The target was a LuxR family two-component transcriptional regulator from Treponema, possibly a single domain of it.

Target sequence: MLPDLVISDLNFSGDDAGFDFIAKLHSLYPELKIIVYSMFFSAGMVQTAIQNGAAGYISKNAPSDELIECMENAFSGKTFVQKELRENLVKFNSFTDALTQREKQVMALILQNFSNMQIAEKLQIRQRAVENYISSIYEKTGINDKKEFISQFGK

Starting minibinder, 92 residues: NPPSSGEGYTQMIVLRGKNVTIFFIANKRLFELFKKVLGPYFKKVEEKGGYYHVRAVVKVSQLKEVYEKAKKYKPEMEDFVKAINKLHKVLQ

The predicted pose of the binder on its target:
């Protein structure tokens, strides 16, 4: 029997971040293997996708054999991240250990250079809540501006 | 925001058993191209705000044929072509 599989752009639901649709699909179909197929490579995006239930994260520019490997790992119940992205993901996780899931989502959007207003719209929260999350991120990580975040974790 | 795939569409491809469900959202130009490739397999078409939201269902056994049709429309359908090419090879 062939296992269930999804290969999806991050922004399929019309949300540039794509986090909402991954979580909704995983909630509705827990056995579904979801592979994100994206032009965006930030460690924050990868981490958020995996936390929301994705089985894999592959660049649209990755070699063909990596998508095949990703699919094989997903069918065996393993998470696969494109090899080029793995070291950055490890660094990001180590750096952001104290962040909540929501804070990691906010940070991922900061790394995509979205404004606070855009982040508020994508996460369906008030702009003031975004500001509070950003303050908490700065306190927990010791990084106090967007350029420094992008320098360390941006593409 | 318009689809950000660079081609005027976004896609989600769902495998369930021997059926491959293809969801896409595209502007009119890209919709007409998808129609040439997937038209016989369309199950639902809805226009919203200048974009077409489509669900198509293709059997795994038909993926190679879909790939061969779709590759004629590179670069416009390149992301779809890449995904279908890999899927038919893994699932065949």
């Amino acid at each position: 029997m062939l296992p269930d599989l999804v290969i999806s752009d991050l922004n399929f639901s019309g949300d540039d971040a794509g986090f909402d649709f991954i979580a909704k699909l995983h909630s509705l179909y827990p056995e579904l293997k979801i592979i994100v197929y994206s032009m965006f490579f930030s460690a924050g995006m990868v981490q958020t996708a995996i936390q929301n239930g994705a089985a894999g994260y592959i660049s649209k520019n990755a070699p063909s054999d990596e998508l095949i490997e990703c699919m094989e790992n997903a069918f065996s119940g393993k998470t696969f991240v494109q090899k080029e992205l793995r070291e950055n993901l490890v660094k990001f996780n180590s750096f952001t250990d104290a962040l909540t899931q929501r804070e990691k989502q906010v940070m991922a959007l900061i790394l995509q250079n979205f404004s606070n207003m855009q982040i508020a719209e994508k996460l369906q929260i008030r702009q003031r809540a975004v500001e509070n999350y950003i303050s908490s991120i700065y306190e927990k990580t010791g990084i106090n501006d967007k350029k420094e975040f992008i320098s360390q974790f941006g593409k | 925001n318009p689809p950000s795939s660079g081609e005027g569409y976004t896609q989600m491809i769902v495998l369930r058993g021997k059926n491959v469900t293809i969801f896409f959202i595209a502007n009119k130009r890209l919709f007409e191209l998808f129609k040439k490739v997937l038209g016989p397999y369309f199950k639902k078409v809805e226009e919203k705000g200048g974009y077409y939201h489509v669900r198509a269902v293709v059997k795994v056994s038909q993926l190679k044929e879909v790939y061969e049709k779709a590759k004629k429309y590179k670069p416009e359908m390149e992301d779809f072509v890449k995904a279908i090419n890999k899927l038919h090879k893994v699932l065949q």

All structures and changes in binding described here were computed, and none was measured.

The binder's first strand paired with a target strand, its Gln11, Ile13 and Leu15 making backbone hydrogen bonds to target Asp9, Ile7 and Leu5. Its second strand covered target Phe12, while its third helix lay against target Lys60 and the helix carrying Leu67, Ile68 and Met71. This design was the first reference, meaning the best so far, from which each candidate was made.

## Candidate 1: position 12

Methionine 12, in the binder's first strand, was mutated to glutamate. It had nestled among target Val6, Ser8, Phe12 and Phe21. The candidate was predicted to bind worse. It could not be placed reliably on the target, plausibly because burying a charge in this largely nonpolar patch is costly.

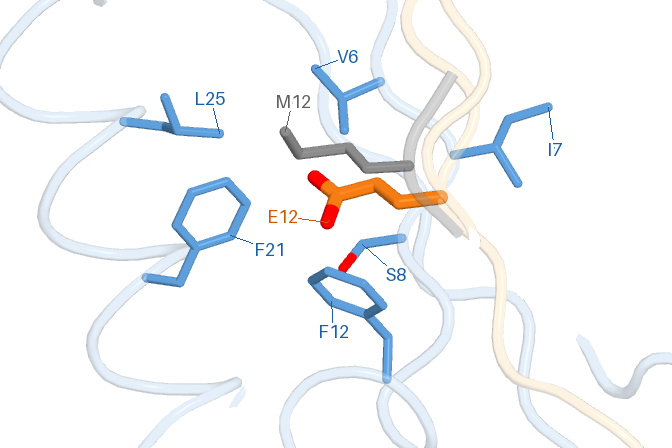
Methionine 12 (gray) to glutamate (orange), with target Val6, Ser8, Phe12 and Phe21 in blue. Dashes in these pictures mark polar contacts in a single prediction; some don't hold up in repeat predictions, and the text doesn't count them.

## Candidate 2: position 14

Binder valine 14, which rested on target Val6, became asparagine. This was predicted to be deleterious. No dependable bound arrangement emerged; a polar amide probably suited the greasy surface poorly.

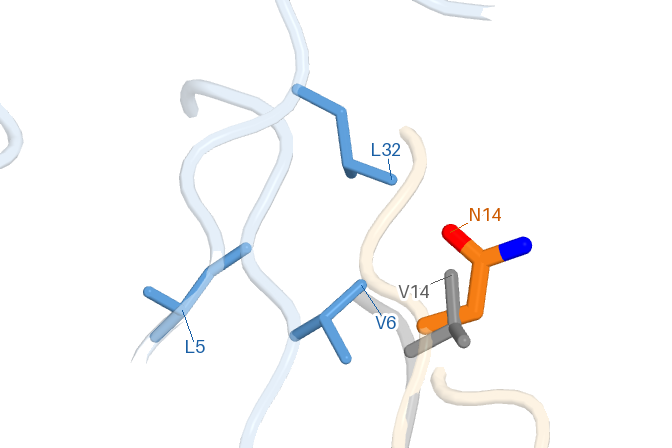
Valine 14 to asparagine, overlaid on the earlier pose, with target Leu5, Val6 and Leu32.

## Candidate 3: positions 10 and 79

The binder mutations were threonine 10 to glutamate and aspartate 79 to serine. The threonine had touched target Asn11 and Phe12; the aspartate had formed a salt bridge with target Lys60, close to target Asp9. Predicted binding was about unchanged. Glu10 only grazed target Asp9, and Ser79 target Lys60. Relief of charge repulsion may have offset the lost contacts.

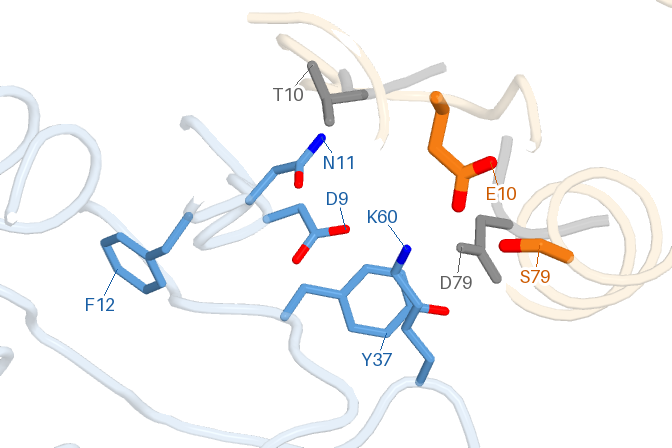
Threonine 10 to glutamate and aspartate 79 to serine, with target Asp9, Asn11, Phe12 and Lys60.

## Candidate 4: position 23

In the binder's second strand, phenylalanine 23, which leaned on target Phe12, was changed to leucine. The mutation was predicted to be neutral and was not kept. Leucine preserved the contact, suggesting that an aromatic ring was unnecessary.

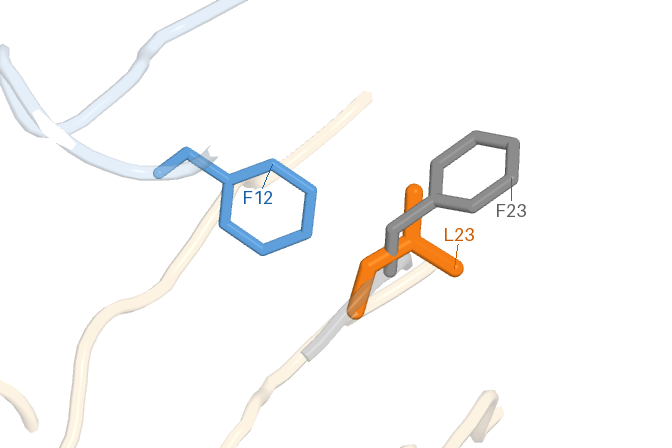
Phenylalanine 23 to leucine, beside target Phe12.

## Candidate 5: positions 10 and 14

This candidate combined threonine 10 to aspartate with valine 14 to tryptophan. The threonine had met target Asn11 and Phe12, and the valine target Val6. It was predicted to bind far better and became the reference.

Binder Trp14 reached beyond target Val6 to Leu25, Tyr29 and Leu32, while binder Asp10 lay against target Phe12 and, despite their like charges, Asp9. Binder Asn1 and Leu15 also gained contacts with target Gly14 and Phe75, respectively. Broader nonpolar coverage may have helped, but neither mutation could be credited alone.

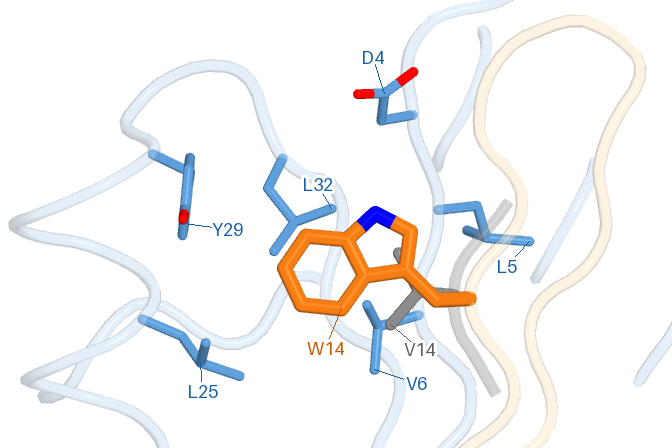
Valine 14 to tryptophan, with target Val6, Leu25, Tyr29 and Leu32.

## Candidate 6: position 79

Aspartate 79 to serine was next made alone, removing the third helix's salt bridge to target Lys60. The change was predicted to be beneficial and was carried forward. Serine still touched that lysine, which now paired with binder Glu7. The lysine may have needed only one acidic partner, although Glu7 also came near target Asp9, so the contacts did not fully explain the gain.

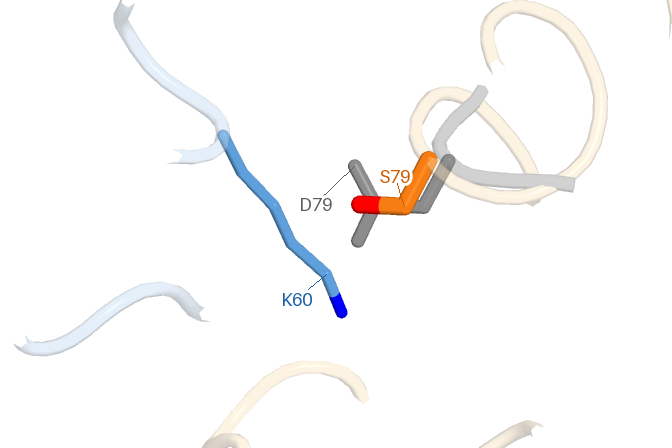
Aspartate 79 to serine, beside target Lys60.

## Candidate 7: positions 7 and 91

Glutamate 7 to aspartate, in a binder loop, accompanied leucine 91 to phenylalanine, in the third helix. The glutamate had contacted target Met39 and Lys60; the leucine had scarcely reached target Leu2. The pair was predicted to bind worse. Asp7 kept the salt bridge and Phe91 settled against target Leu2, but the contact with target Met39 disappeared, as did that between binder Val90 and target Met71. Those losses may have outweighed the new packing.

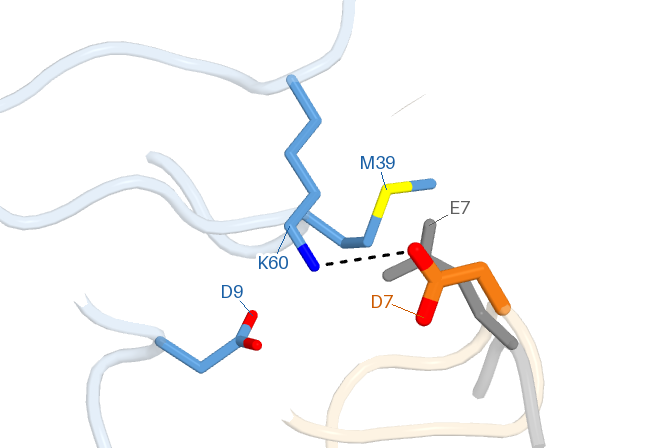
Glutamate 7 to aspartate, with target Asp9, Met39 and Lys60.

## Candidate 8: positions 10 and 83

Binder aspartate 10, beside target Asp9 and Phe12, went to asparagine, and binder alanine 83, against target Tyr37, went to aspartate. Together they were predicted to be deleterious. Asn10 kept its neighbors and Asp83 hydrogen-bonded to the tyrosine, but target Lys60 lost its contacts with binder Glu7 and Ser79. The new acid may have disturbed that arrangement, though its effect was not isolated.

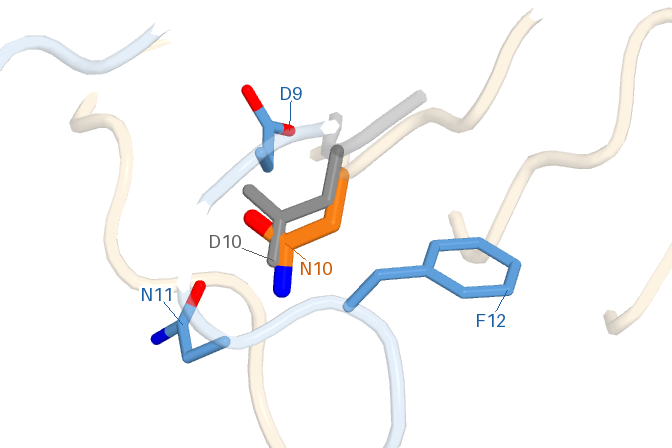
Aspartate 10 to asparagine, with target Asp9, Asn11 and Phe12.

## Candidate 9: positions 25 and 91

Binder isoleucine 25, which sat on target Phe12, and leucine 91, which brushed target Leu2, were both mutated to methionine. The prediction was neutral, leaving the reference in place. Met91 made fuller contact with target Leu2 while Met25 nearly lost target Phe12, possibly an even trade.

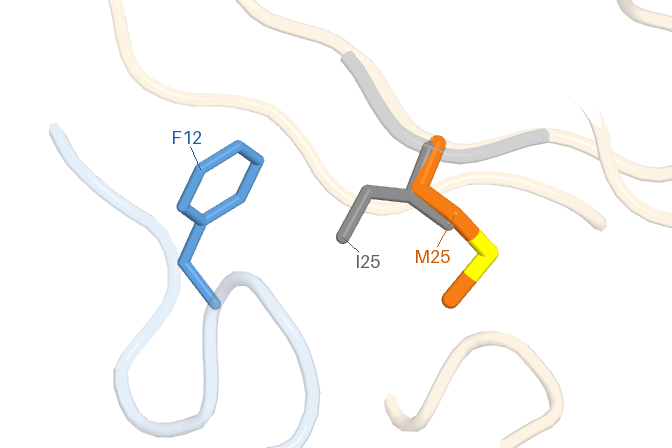
Isoleucine 25 to methionine, beside target Phe12.

## Candidate 10: positions 23 and 86

Phenylalanine 23 to lysine was paired with lysine 86 to alanine. The phenylalanine had covered target Phe12; the lysine had hydrogen-bonded to target Ser64 and touched target Leu67 and Ile68. Predicted to bind better, this candidate became the reference.

Binder Lys23 still met target Phe12, presumably through its hydrocarbon stem. Binder Ala86 fitted against target Leu67, Ile68 and Met71, and new hydrogen bonds joined binder Ser79 to target Tyr37 and binder Lys82 to the backbone of target Lys60. A smaller residue may have let the helix seat more closely, but the gain belonged to the pair.

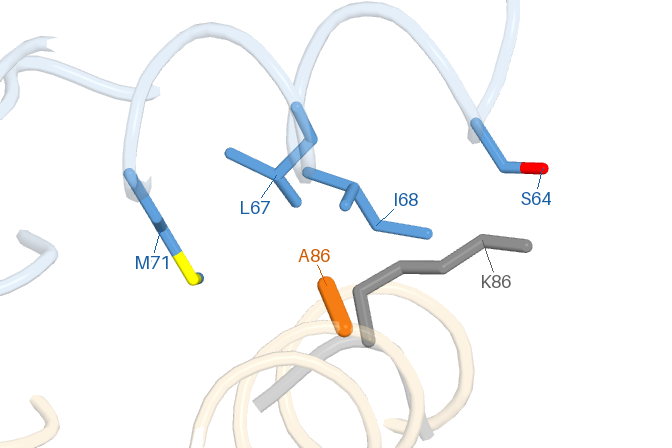
Lysine 86 to alanine, with target Ser64, Leu67, Ile68 and Met71.

## Candidate 11: positions 1 and 4

The binder's opening loop received asparagine 1 to serine and serine 4 to methionine. The asparagine had hydrogen-bonded to the backbone of target Gly14, and the serine had skimmed target Asn11 and Phe40. The candidate was predicted to bind about equally well and was set aside. Ser1 lost the hydrogen bond, for which Met4 perhaps compensated by resting on target Asn11.

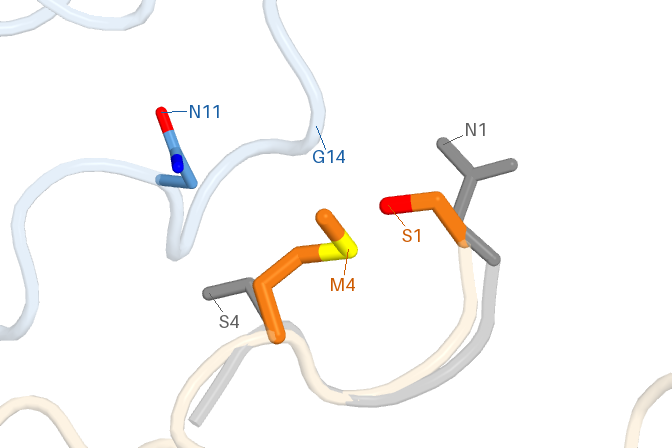
Asparagine 1 to serine and serine 4 to methionine, with target Asn11 and Gly14.

## Candidate 12: positions 14 and 29

Binder tryptophan 14, spanning target Val6, Leu25, Tyr29 and Leu32, was returned to valine. Arginine 29, in the binder's first helix and without a stable target contact, became lysine. The combination was predicted to be neutral, and the reference stood. Val14 touched only target Val6, so the tryptophan's extra reach appeared dispensable here, cautioning against attributing candidate 5's gain to it alone.

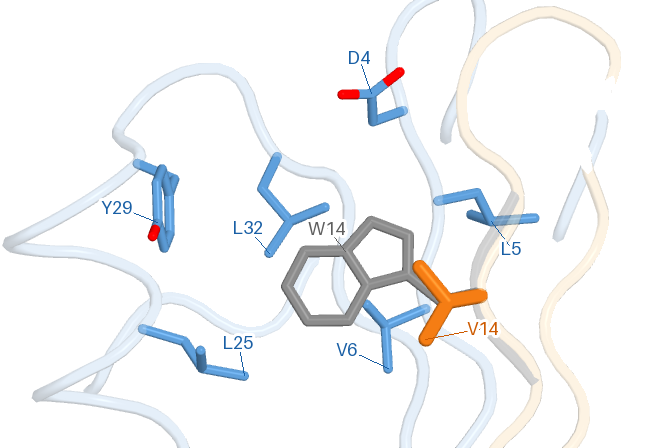
Tryptophan 14 to valine, with target Val6, Leu25, Tyr29 and Leu32.

## Candidate 13: positions 13 and 90

Isoleucine 13 to threonine came with valine 90 to alanine. The isoleucine had paired through its backbone with target Ile7, and the valine had contacted target Ile68, Met71, Glu72 and Phe75. Little change in binding was predicted, and neither was retained. Thr13 preserved the backbone bond, as might be expected of a strand-favoring residue, and Ala90 still reached target Met71 and Phe75, which apparently sufficed.

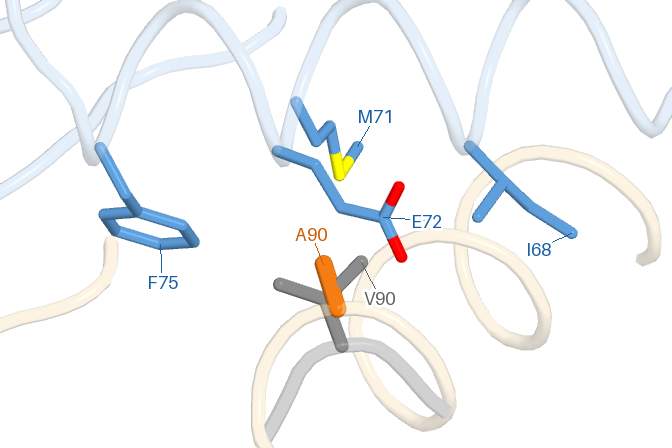
Valine 90 to alanine, with target Ile68, Met71, Glu72 and Phe75.

## Candidate 14: position 12

Binder methionine 12, still among target Val6, Ser8, Phe12 and Phe21, was shortened to valine. This was predicted to be neutral and was not adopted. Valine reached only target Ser8 and Phe12. Set beside the glutamate result, this suggested that nonpolar character mattered more than length.

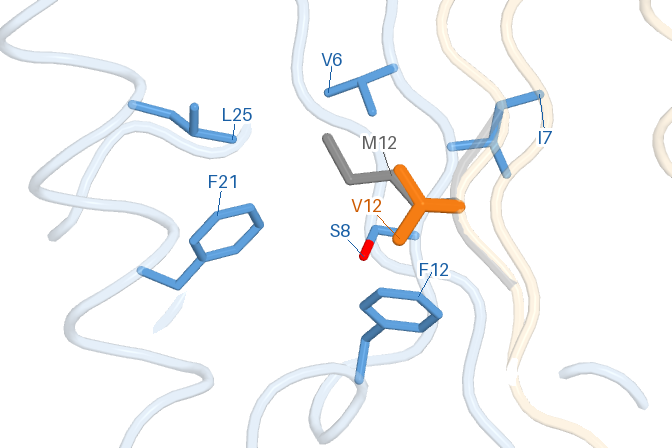
Methionine 12 to valine, with target Val6, Ser8, Phe12 and Phe21.

## Candidate 15: positions 13 and 91

Binder isoleucine 13, paired with target Ile7, and leucine 91, at the fringe of target Leu2 and Phe75, both became glutamate. The candidate was predicted to bind far worse. No trustworthy complex was obtained. A charge within the strand pairing was a plausible cause, though Glu91, also near nonpolar residues, could have contributed.

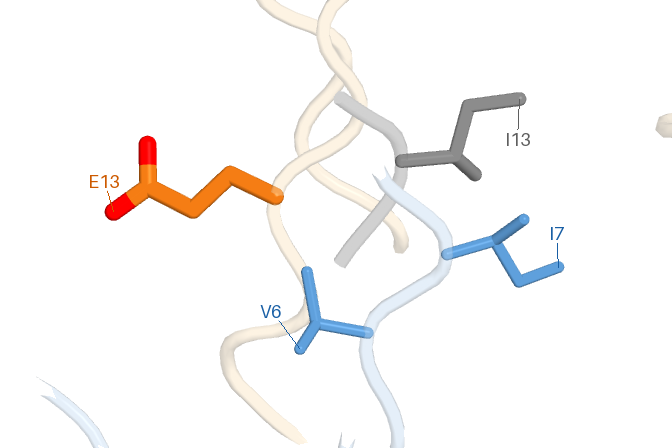
Isoleucine 13 to glutamate, overlaid on the earlier pose, with target Val6 and Ile7.

## The best design and what the target favored

Candidate 10 was best overall and was predicted to bind far better than the start. It carried threonine 10 to aspartate, valine 14 to tryptophan, phenylalanine 23 to lysine, aspartate 79 to serine and lysine 86 to alanine.

Final sequence: NPPSSGEGYDQMIWLRGKNVTIKFIANKRLFELFKKVLGPYFKKVEEKGGYYHVRAVVKVSQLKEVYEKAKKYKPEMESFVKAINALHKVLQ

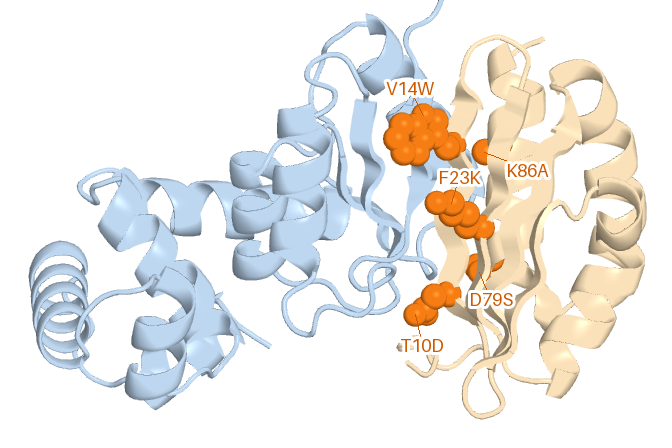
The final complex, with the target pale blue, the binder pale orange and side chains that differ from the start as orange spheres.

The predictions favored a binder strand paired with the target through positions 11, 13 and 15, with nonpolar side chains at 12 and 14 facing the patch around target Val6. Size mattered less: valine could stand in at either, and threonine served at 13. Aspartate 10 with tryptophan 14 gave the largest predicted gain. Over target Phe12, binder position 23 accepted phenylalanine, leucine or lysine.

Along the binder's third helix, the predictions favored serine at 79, with loop residue Glu7 pairing with target Lys60, and small nonpolar residues at 86 and 90 against the target helix, although alanine 86 was tested only alongside lysine 23. They disfavored glutamate at 12 and asparagine at 14, as well as three pairs: aspartate 7 with phenylalanine 91, asparagine 10 with aspartate 83 and, most strongly, glutamates at 13 and 91.